# Side-chain changes in a minibinder against FabZ

The target is FabZ, a 3-hydroxyacyl-ACP dehydratase of fatty acid synthesis, from a PVC group bacterium.

Target sequence: MELPVFANVYNKSGEELLPHRPPFLFVDTLISADETGALGEYTYTEEKNSFFKGHFPDFPVVPGVVLVESMAQVAGAALVARNALGGKDKTASFLLAAVENARFRRPVRPGDKLVTVVNYVRLRPKLGVFALKGYVGDELAAECEVKCVLGEKDK

Starting binder, 69 residues: GLKELIEKLEKVIEYLKKNNKDVSPEYLRFLELELMILKNMDEEEFKKNGYEHFGFAYYAIKQYEKAIS

Predicted starting complex, target first:
């Protein structure tokens, strides 16, 4: 599988781009982005992701909601990195308002690295619509379309 | 099935909103997101892989049923 190449290489951490923090930060690195999309990644481990203890003890699998959230966080990180959201004296706000056509094609397990490809379907000042695909190696693991309310809060 | 899971999860979320003094906002948000996903999910896709991915919903329903029994 060939990963898309987006024009601007950032290689910035999710922590420096997003307001989210562990255990709800699901982006290790925003790799690249441009006006069409973004590429980011996150590696799931039992050490980082305590939900594996309960989901499921005998069969650890990343919950579908976490996969969707992780992929959407890449979209949010890309908007911040490109100065389309947030900025000086402002904290970006990125809230999922709708999730459509979610498909979970294989389990994502401890040790798996999810590589997320974001494509912009529509981007407006307060609304983003993103097509999201998450890969583990060569395999499509998850995909959906999301609508996100975009906002800013004063620091 | 999918419809039953949606109905039960709706009841759980309503209950938690009314009694949410001890509920993490992030946990409630994730349950609401799971509901969004399920409501817009194809039933055949749910049958294939849904069980493995919606443990938060199943766990929340179990705790709710204990709480009202």
């Amino acid at each position: 599988m060939e990963l898309p190449v987006f024009a601007n290489v950032y290689n910035k951490s999710g922590e420096e781009l997003l307001p989210h923090r562990p255990p709800f930060l699901f982006v290790d690195t925003l790799i690249s982005a441009d006006e069409t999309g973004a590429l980011g990644e996150y590696t799931y481990t039992e050490e980082k992701n305590s939900f594996f203890k309960g989901h499921f003890p005998d069969f650890p699998v990343v919950p579908g909601v976490v996969l969707v959230e992780s992929m959407a966080q890449v979209a949010g990180a890309a908007l911040v990195a490109r100065n389309a959201l947030g900025g000086k004296d402002k904290t970006a706000s990125f809230l999922l308002a709708a999730v459509e056509n979610a498909r979970f094609r294989r389990p994502v397990r401890p040790g798996d690295k999810l590589v997320t490809v974001v494509n912009y379907v529509r981007l407006r000042p307060k609304l983003g619509v993103f097509a999201l695909k998450g890969y583990v190696g060569d395999e499509l693991a998850a995909e959906c379309e999301v609508k996100c309310v975009l906002g800013e809060k004063d620091k | 099935g999918l419809k039953e899971l949606i109905e039960k999860l709706e009841k759980v979320i309503e209950y938690l909103k009314k009694n949410n003094k001890d509920v993490s906002p992030e946990y409630l948000r994730f349950l609401e997101l799971e509901l969004m996903i399920l409501k817009n999910m194809d039933e055949e896709e749910f049958k294939k892989n849904g069980y493995e991915h919606f443990g938060f919903a199943y766990y929340a329903i179990k705790q709710y049923e204990k709480a009202i029994s």

The site spans the target's F24 and F26 loop, the F51–E69 region, the L96–E100 strand and the following loop through P107. The binder faces it with helices 2, 3 and 4. Every structure and binding effect here is computed, not measured.

## 1. F30W, E34I, N49L, H53L

This variant is predicted to bind far less strongly than the starting design. Originally, binder F30 and E34 pack on target V65, while N49 and H53 hydrogen-bond to the target backbone. The variant has no reliable pose, so no single change can be blamed.

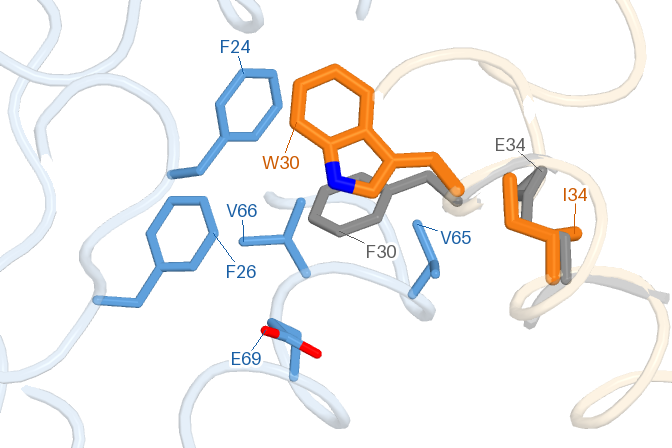
F30W and E34I, laid onto the earlier pose near target F24, V65 and E69, with old side chains gray, new ones orange and target residues blue. Here and below, any dashes link polar atoms that lie close in one sampled model; a bond that most other predictions lack is treated as absent in the text.

## 2. G55N

Predicted affinity falls relative to the starting design. Binder G55, in helix 4, makes a backbone hydrogen bond to target H55. Asparagine yields no dependable pose, perhaps because this close approach leaves little room for a side chain.

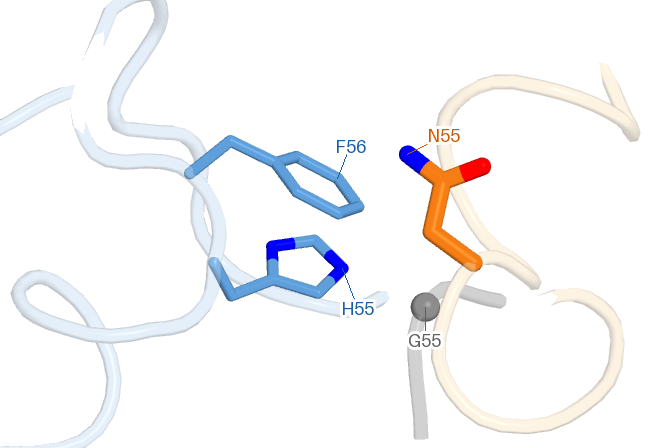
G55N beside target H55 and F56.

## 3. Y51S

With Y51S, modelled binding goes down sharply, and the pose becomes uncertain. Binder Y51, in helix 3, only grazes target F56, so its contacts do not explain the loss.

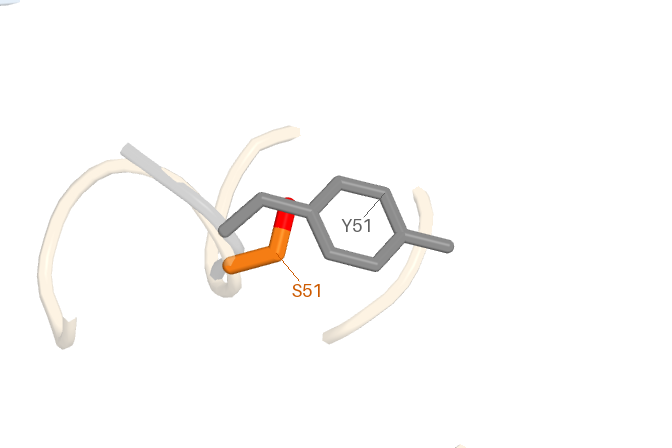
Y51S laid onto the earlier pose, with no target residue close enough to draw.

## 4. R29Y

It seems from the prediction that R29Y binds more strongly than the starting design. In helix 2, the arginine's salt bridge to target E69 gives way to a tyrosine that both hydrogen-bonds to E69 and packs against it. The ring probably adds contact surface while keeping a polar partner for the carboxylate. Binder M36 also reaches target L96. R29Y is carried forward.

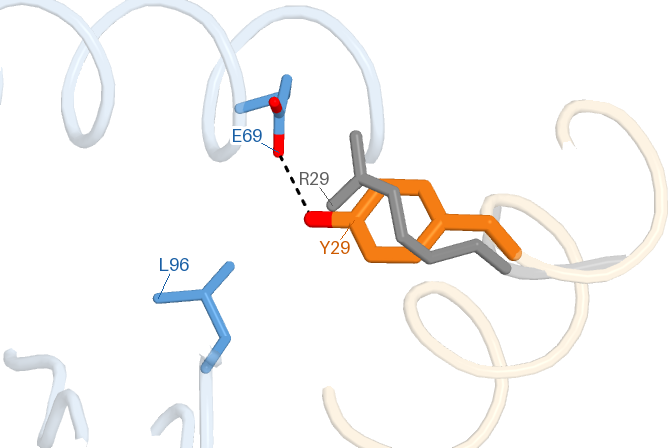
R29Y with target E69 and L96.

## 5. N40G, Y51E

Computed affinity rises over the best design so far. Binder N40 hydrogen-bonds to the target's V99 backbone and packs on E100; glycine instead bonds backbone to backbone with target N101, possibly by allowing a closer approach. Binder E51 makes no lasting contact, but neighbouring E52 gains a backbone hydrogen bond to target H55. Both changes are kept, with their separate effects unknown.

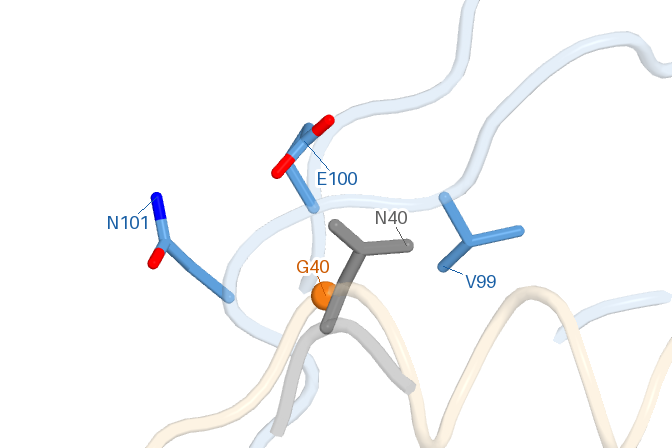
N40G with target V99, E100 and N101.

## 6. M36N

Here, predicted binding drops steeply. Binder M36 lies along the target strand from L96 to V99, whereas asparagine merely brushes A97 and V99. A short, polar side chain appears unable to cover this hydrophobic stretch.

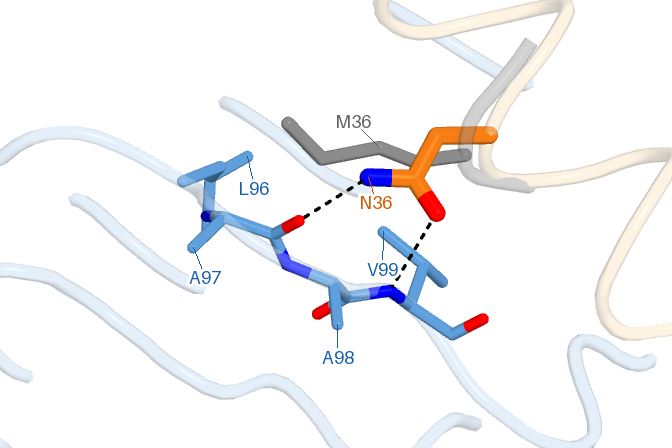
M36N against target L96, A97, A98 and V99.

## 7. E52I

This variant is expected to bind more strongly than the best design so far. Binder position 52 trades its backbone hydrogen bond to target H55 for packing on target P107, a plausible partner for a nonpolar side chain. Binder H53 and F56 gain packing too, although N49 loses hold of target F104. E52I stays.

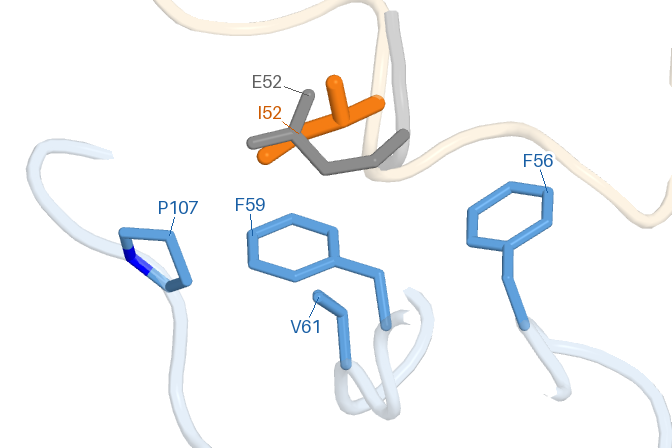
E52I among target F56, F59, V61 and P107.

## 8. G40N, E51Y, I52Y, H53N

Modelled affinity falls with this set. Binder Y51 and Y52 both pack on target F56, and Y52 also reaches F59 and V61. However, N40 lacks glycine's bond to target N101, N53 no longer packs on target G64, and binder G55 loses its bond to target H55. The added aromatic packing may not repay these losses.

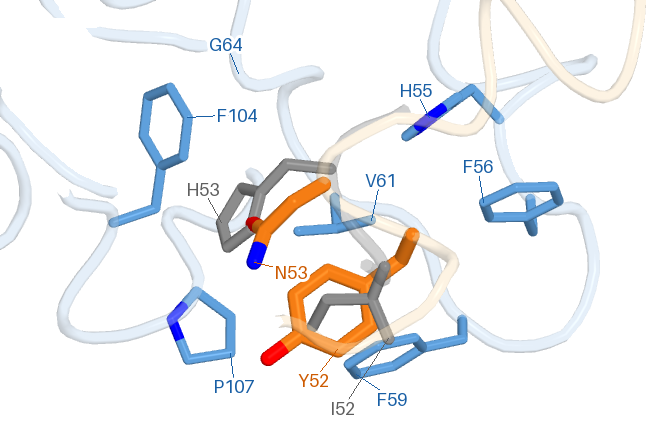
H53N and I52Y with target H55, F56, G64, F104 and P107.

## 9. L33I

What L33I does to predicted binding is lower it greatly. Both isomers pack on target V65 and L96 from helix 2, but binder Y29 and F30 stop packing on target E69. Branching nearer the backbone may shift how the helix sits.

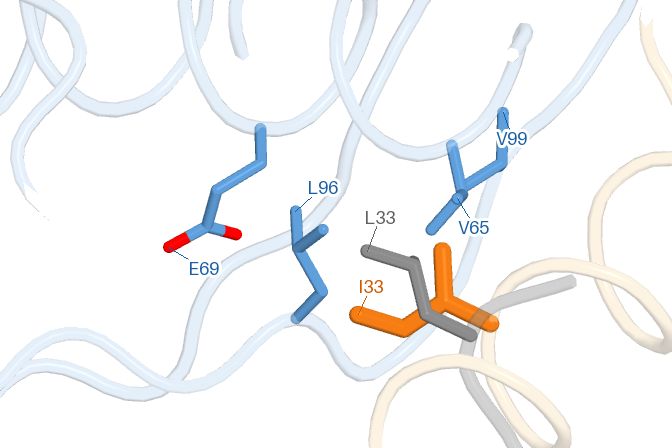
L33I with target V65, E69, L96 and V99.

## 10. F30S, I52F

The variant appears, as modelled, to bind far less strongly than the best design so far. Binder F30 packs on target F24, V65 and E69, while serine scarcely reaches the first two. Binder F52 adds packing on target F56, F59 and V61. Losing the ring at 30 is the likelier cause, though neither change is isolated.

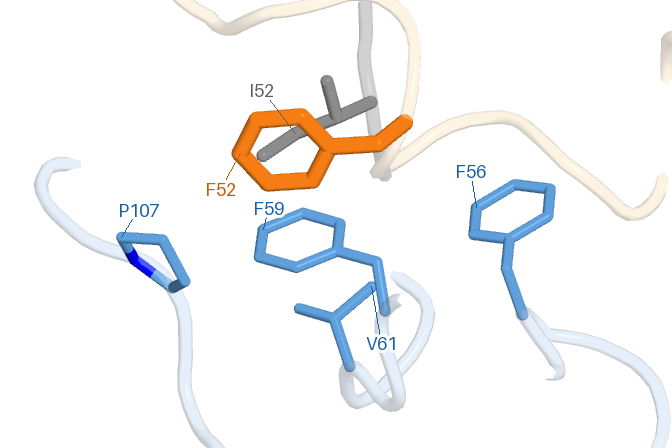
I52F among target F56, F59, V61 and P107.

## 11. E26A, L33Y

For this pair, computed affinity falls a long way, and no trustworthy pose emerges. Alanine shortens the binder side chain that rests on target F24. Tyrosine may be too bulky for leucine's place against target V65 and L96.

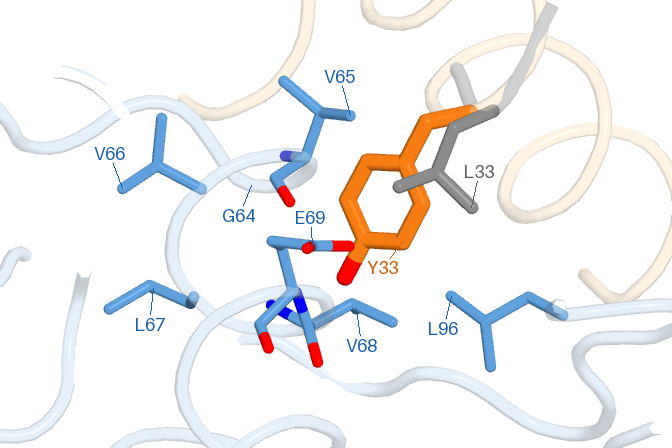
L33Y laid onto the earlier pose near target V65, E69 and L96.

## 12. Y29K, H53Q

Predicted binding goes down. Binder K29 holds no steady contact, giving up tyrosine's hydrogen bond and packing with target E69 despite its complementary charge. Binder Q53 keeps histidine's contacts and adds a hydrogen bond to the target's G64 backbone. The loss therefore seems more likely to come from position 29.

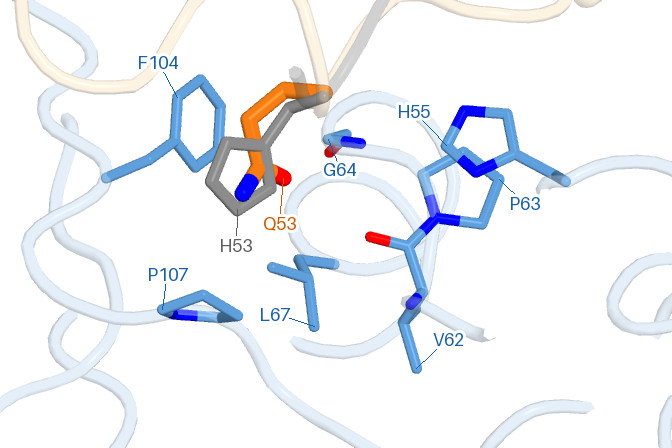
H53Q near target P63, G64 and F104.

## 13. L5F, E34Q, N49W, H53Q

This variant is predicted to bind more strongly than the best design so far. Where binder N49 only skims target F104, tryptophan hydrogen-bonds to its backbone and packs along F104 through P107. Binder Q53 again adds a bond to target G64, Q34 keeps the packing on target V65, and position 5 stays off the interface. Binder I52 loses target P107.

The broad indole ring, with its hydrogen-bond donor, looks well suited to this loop, but the gain belongs to the group. All four changes go forward.

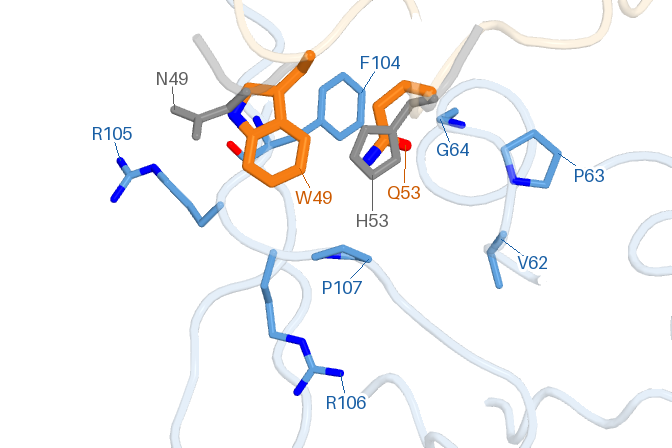
H53Q and N49W with target G64, F104, R105, R106 and P107.

## 14. L33M

Expected affinity drops markedly. Methionine keeps leucine's packing on target V65 and L96 and adds V68 and E69, so the contacts do not explain the result. Together with the isoleucine and tyrosine variants, this suggests that leucine's particular shape matters.

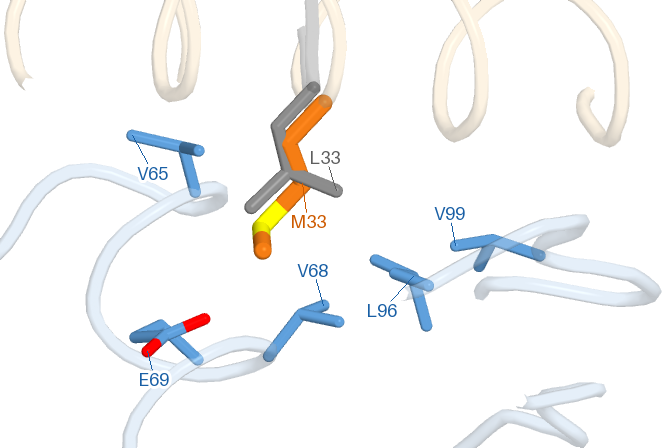
L33M with target V65, V68, E69, L96 and V99.

## 15. E26M, M36T, E45D, I52V

With these changes, modelled binding decreases. Binder T36 retains target A98 and V99 but loses L96 and A97, echoing asparagine's poor reach. Binder D45 forms a salt bridge with target R103 but lacks glutamate's bond to the F104 backbone. Contacts at binder positions 26 and 52 are unchanged. Either shortening, at 36 or 45, could contribute.

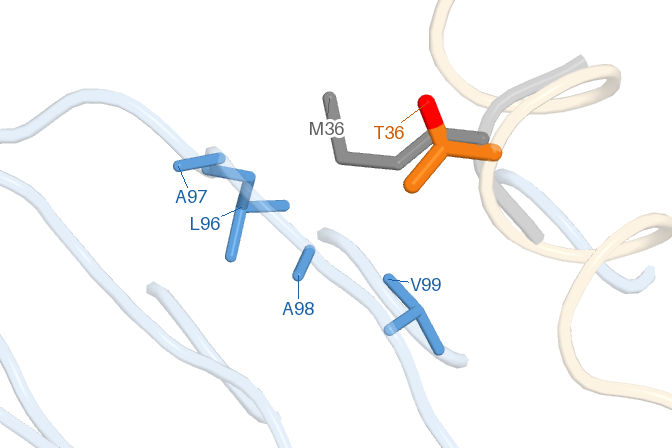
M36T against target L96, A97, A98 and V99.

## 16. F30M, Q53A

It seems this variant binds far less strongly than the best design so far, according to the prediction. Binder M30 keeps target F24 and V65 but exchanges E69 for V66. Binder A53 retains the backbone-to-backbone bond with target G64 but loses glutamine's additional bond and packing there. Binder F54 and G55 also lose contacts, so both parts of the interface may suffer.

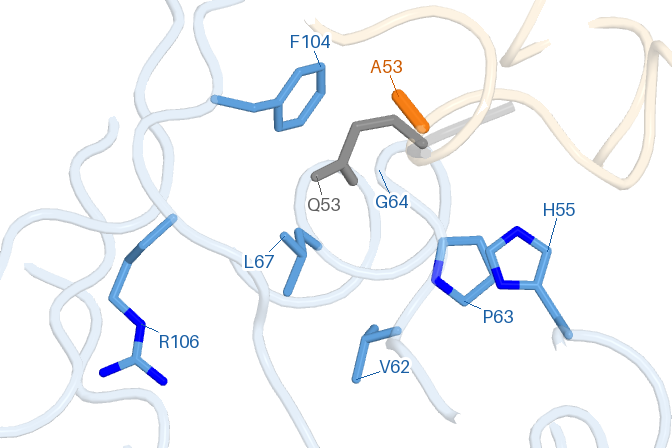
Q53A near target P63, G64 and F104.

## 17. M41W

Computed affinity falls. In the binder loop after helix 2, tryptophan packs on target F104 as methionine does and adds a hydrogen bond to the A102 backbone. Yet binder G40 and E45 lose their bonds to target N101 and F104, suggesting that the larger ring displaces its neighbours.

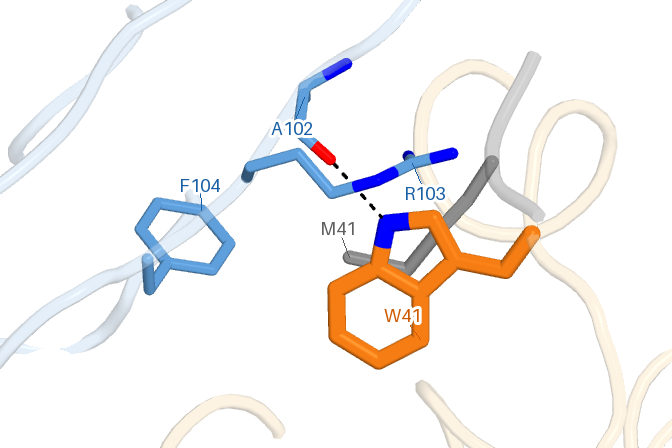
M41W with target A102, R103 and F104.

## 18. I37L

Binding is predicted to go down. Binder I37 packs on target V65, V68 and V99; leucine keeps only V68 and turns toward G64 and F104. Binder M36 also loses target A98. Isoleucine's shape probably fits this cluster of valines better.

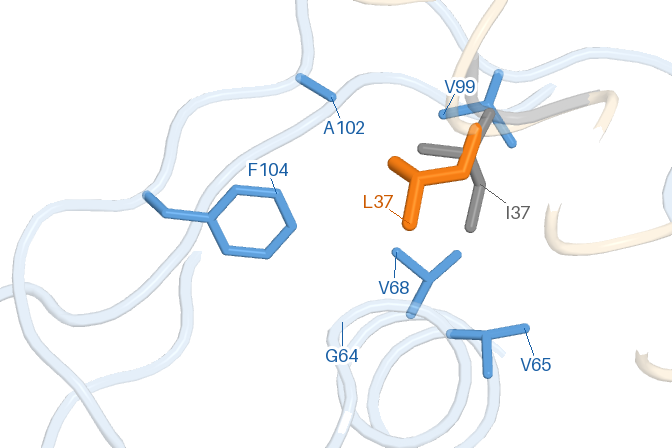
I37L with target G64, V65, V68, V99 and F104.

## The resulting design

The best overall is variant 13, which carries L5F, R29Y, E34Q, N40G, N49W, Y51E, E52I and H53Q. It is predicted to bind far more strongly than the starting design, with a confidently modelled interface.

Final sequence: GLKEFIEKLEKVIEYLKKNNKDVSPEYLYFLELQLMILKGMDEEEFKKWGEIQFGFAYYAIKQYEKAIS

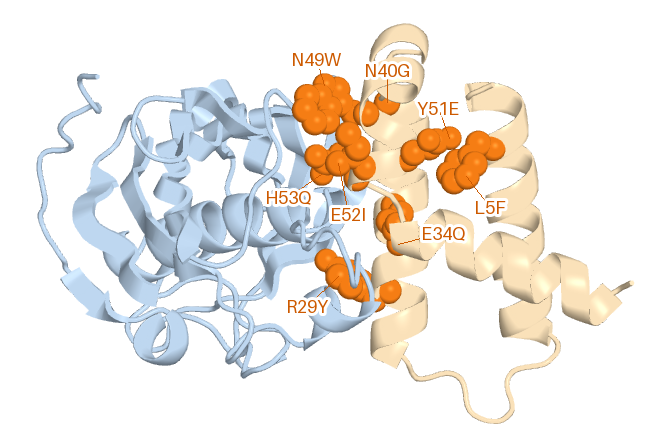
The final complex, with the target pale blue, the binder pale orange and side chains that differ from the start as orange spheres.

## What this target wants

The predictions favor a closely fitted hydrophobic face on binder helix 2: leucine at 33 against target V65 and L96, methionine at 36 along the strand, and isoleucine at 37 among the valines. At 29 they favor tyrosine over arginine beside target E69. Phenylalanine at 30 looks worth keeping, although it is only ever replaced alongside other changes.

Around the target's loops, they favor binder residues that reach the backbone: glycine at 40 for N101, glutamate at 45 and tryptophan at 49 for F104, glutamine at 53 for G64, and glycine at 55 for H55. Support for 40, 45, 49 and 53 comes only from grouped changes. At 52, isoleucine is favored over glutamate.

The predictions argue against short polar side chains at 36, added bulk at 41 or 55, serine at 51, and even conservative swaps at 33 and 37. On this surface, extra contacts alone do not ensure stronger predicted binding.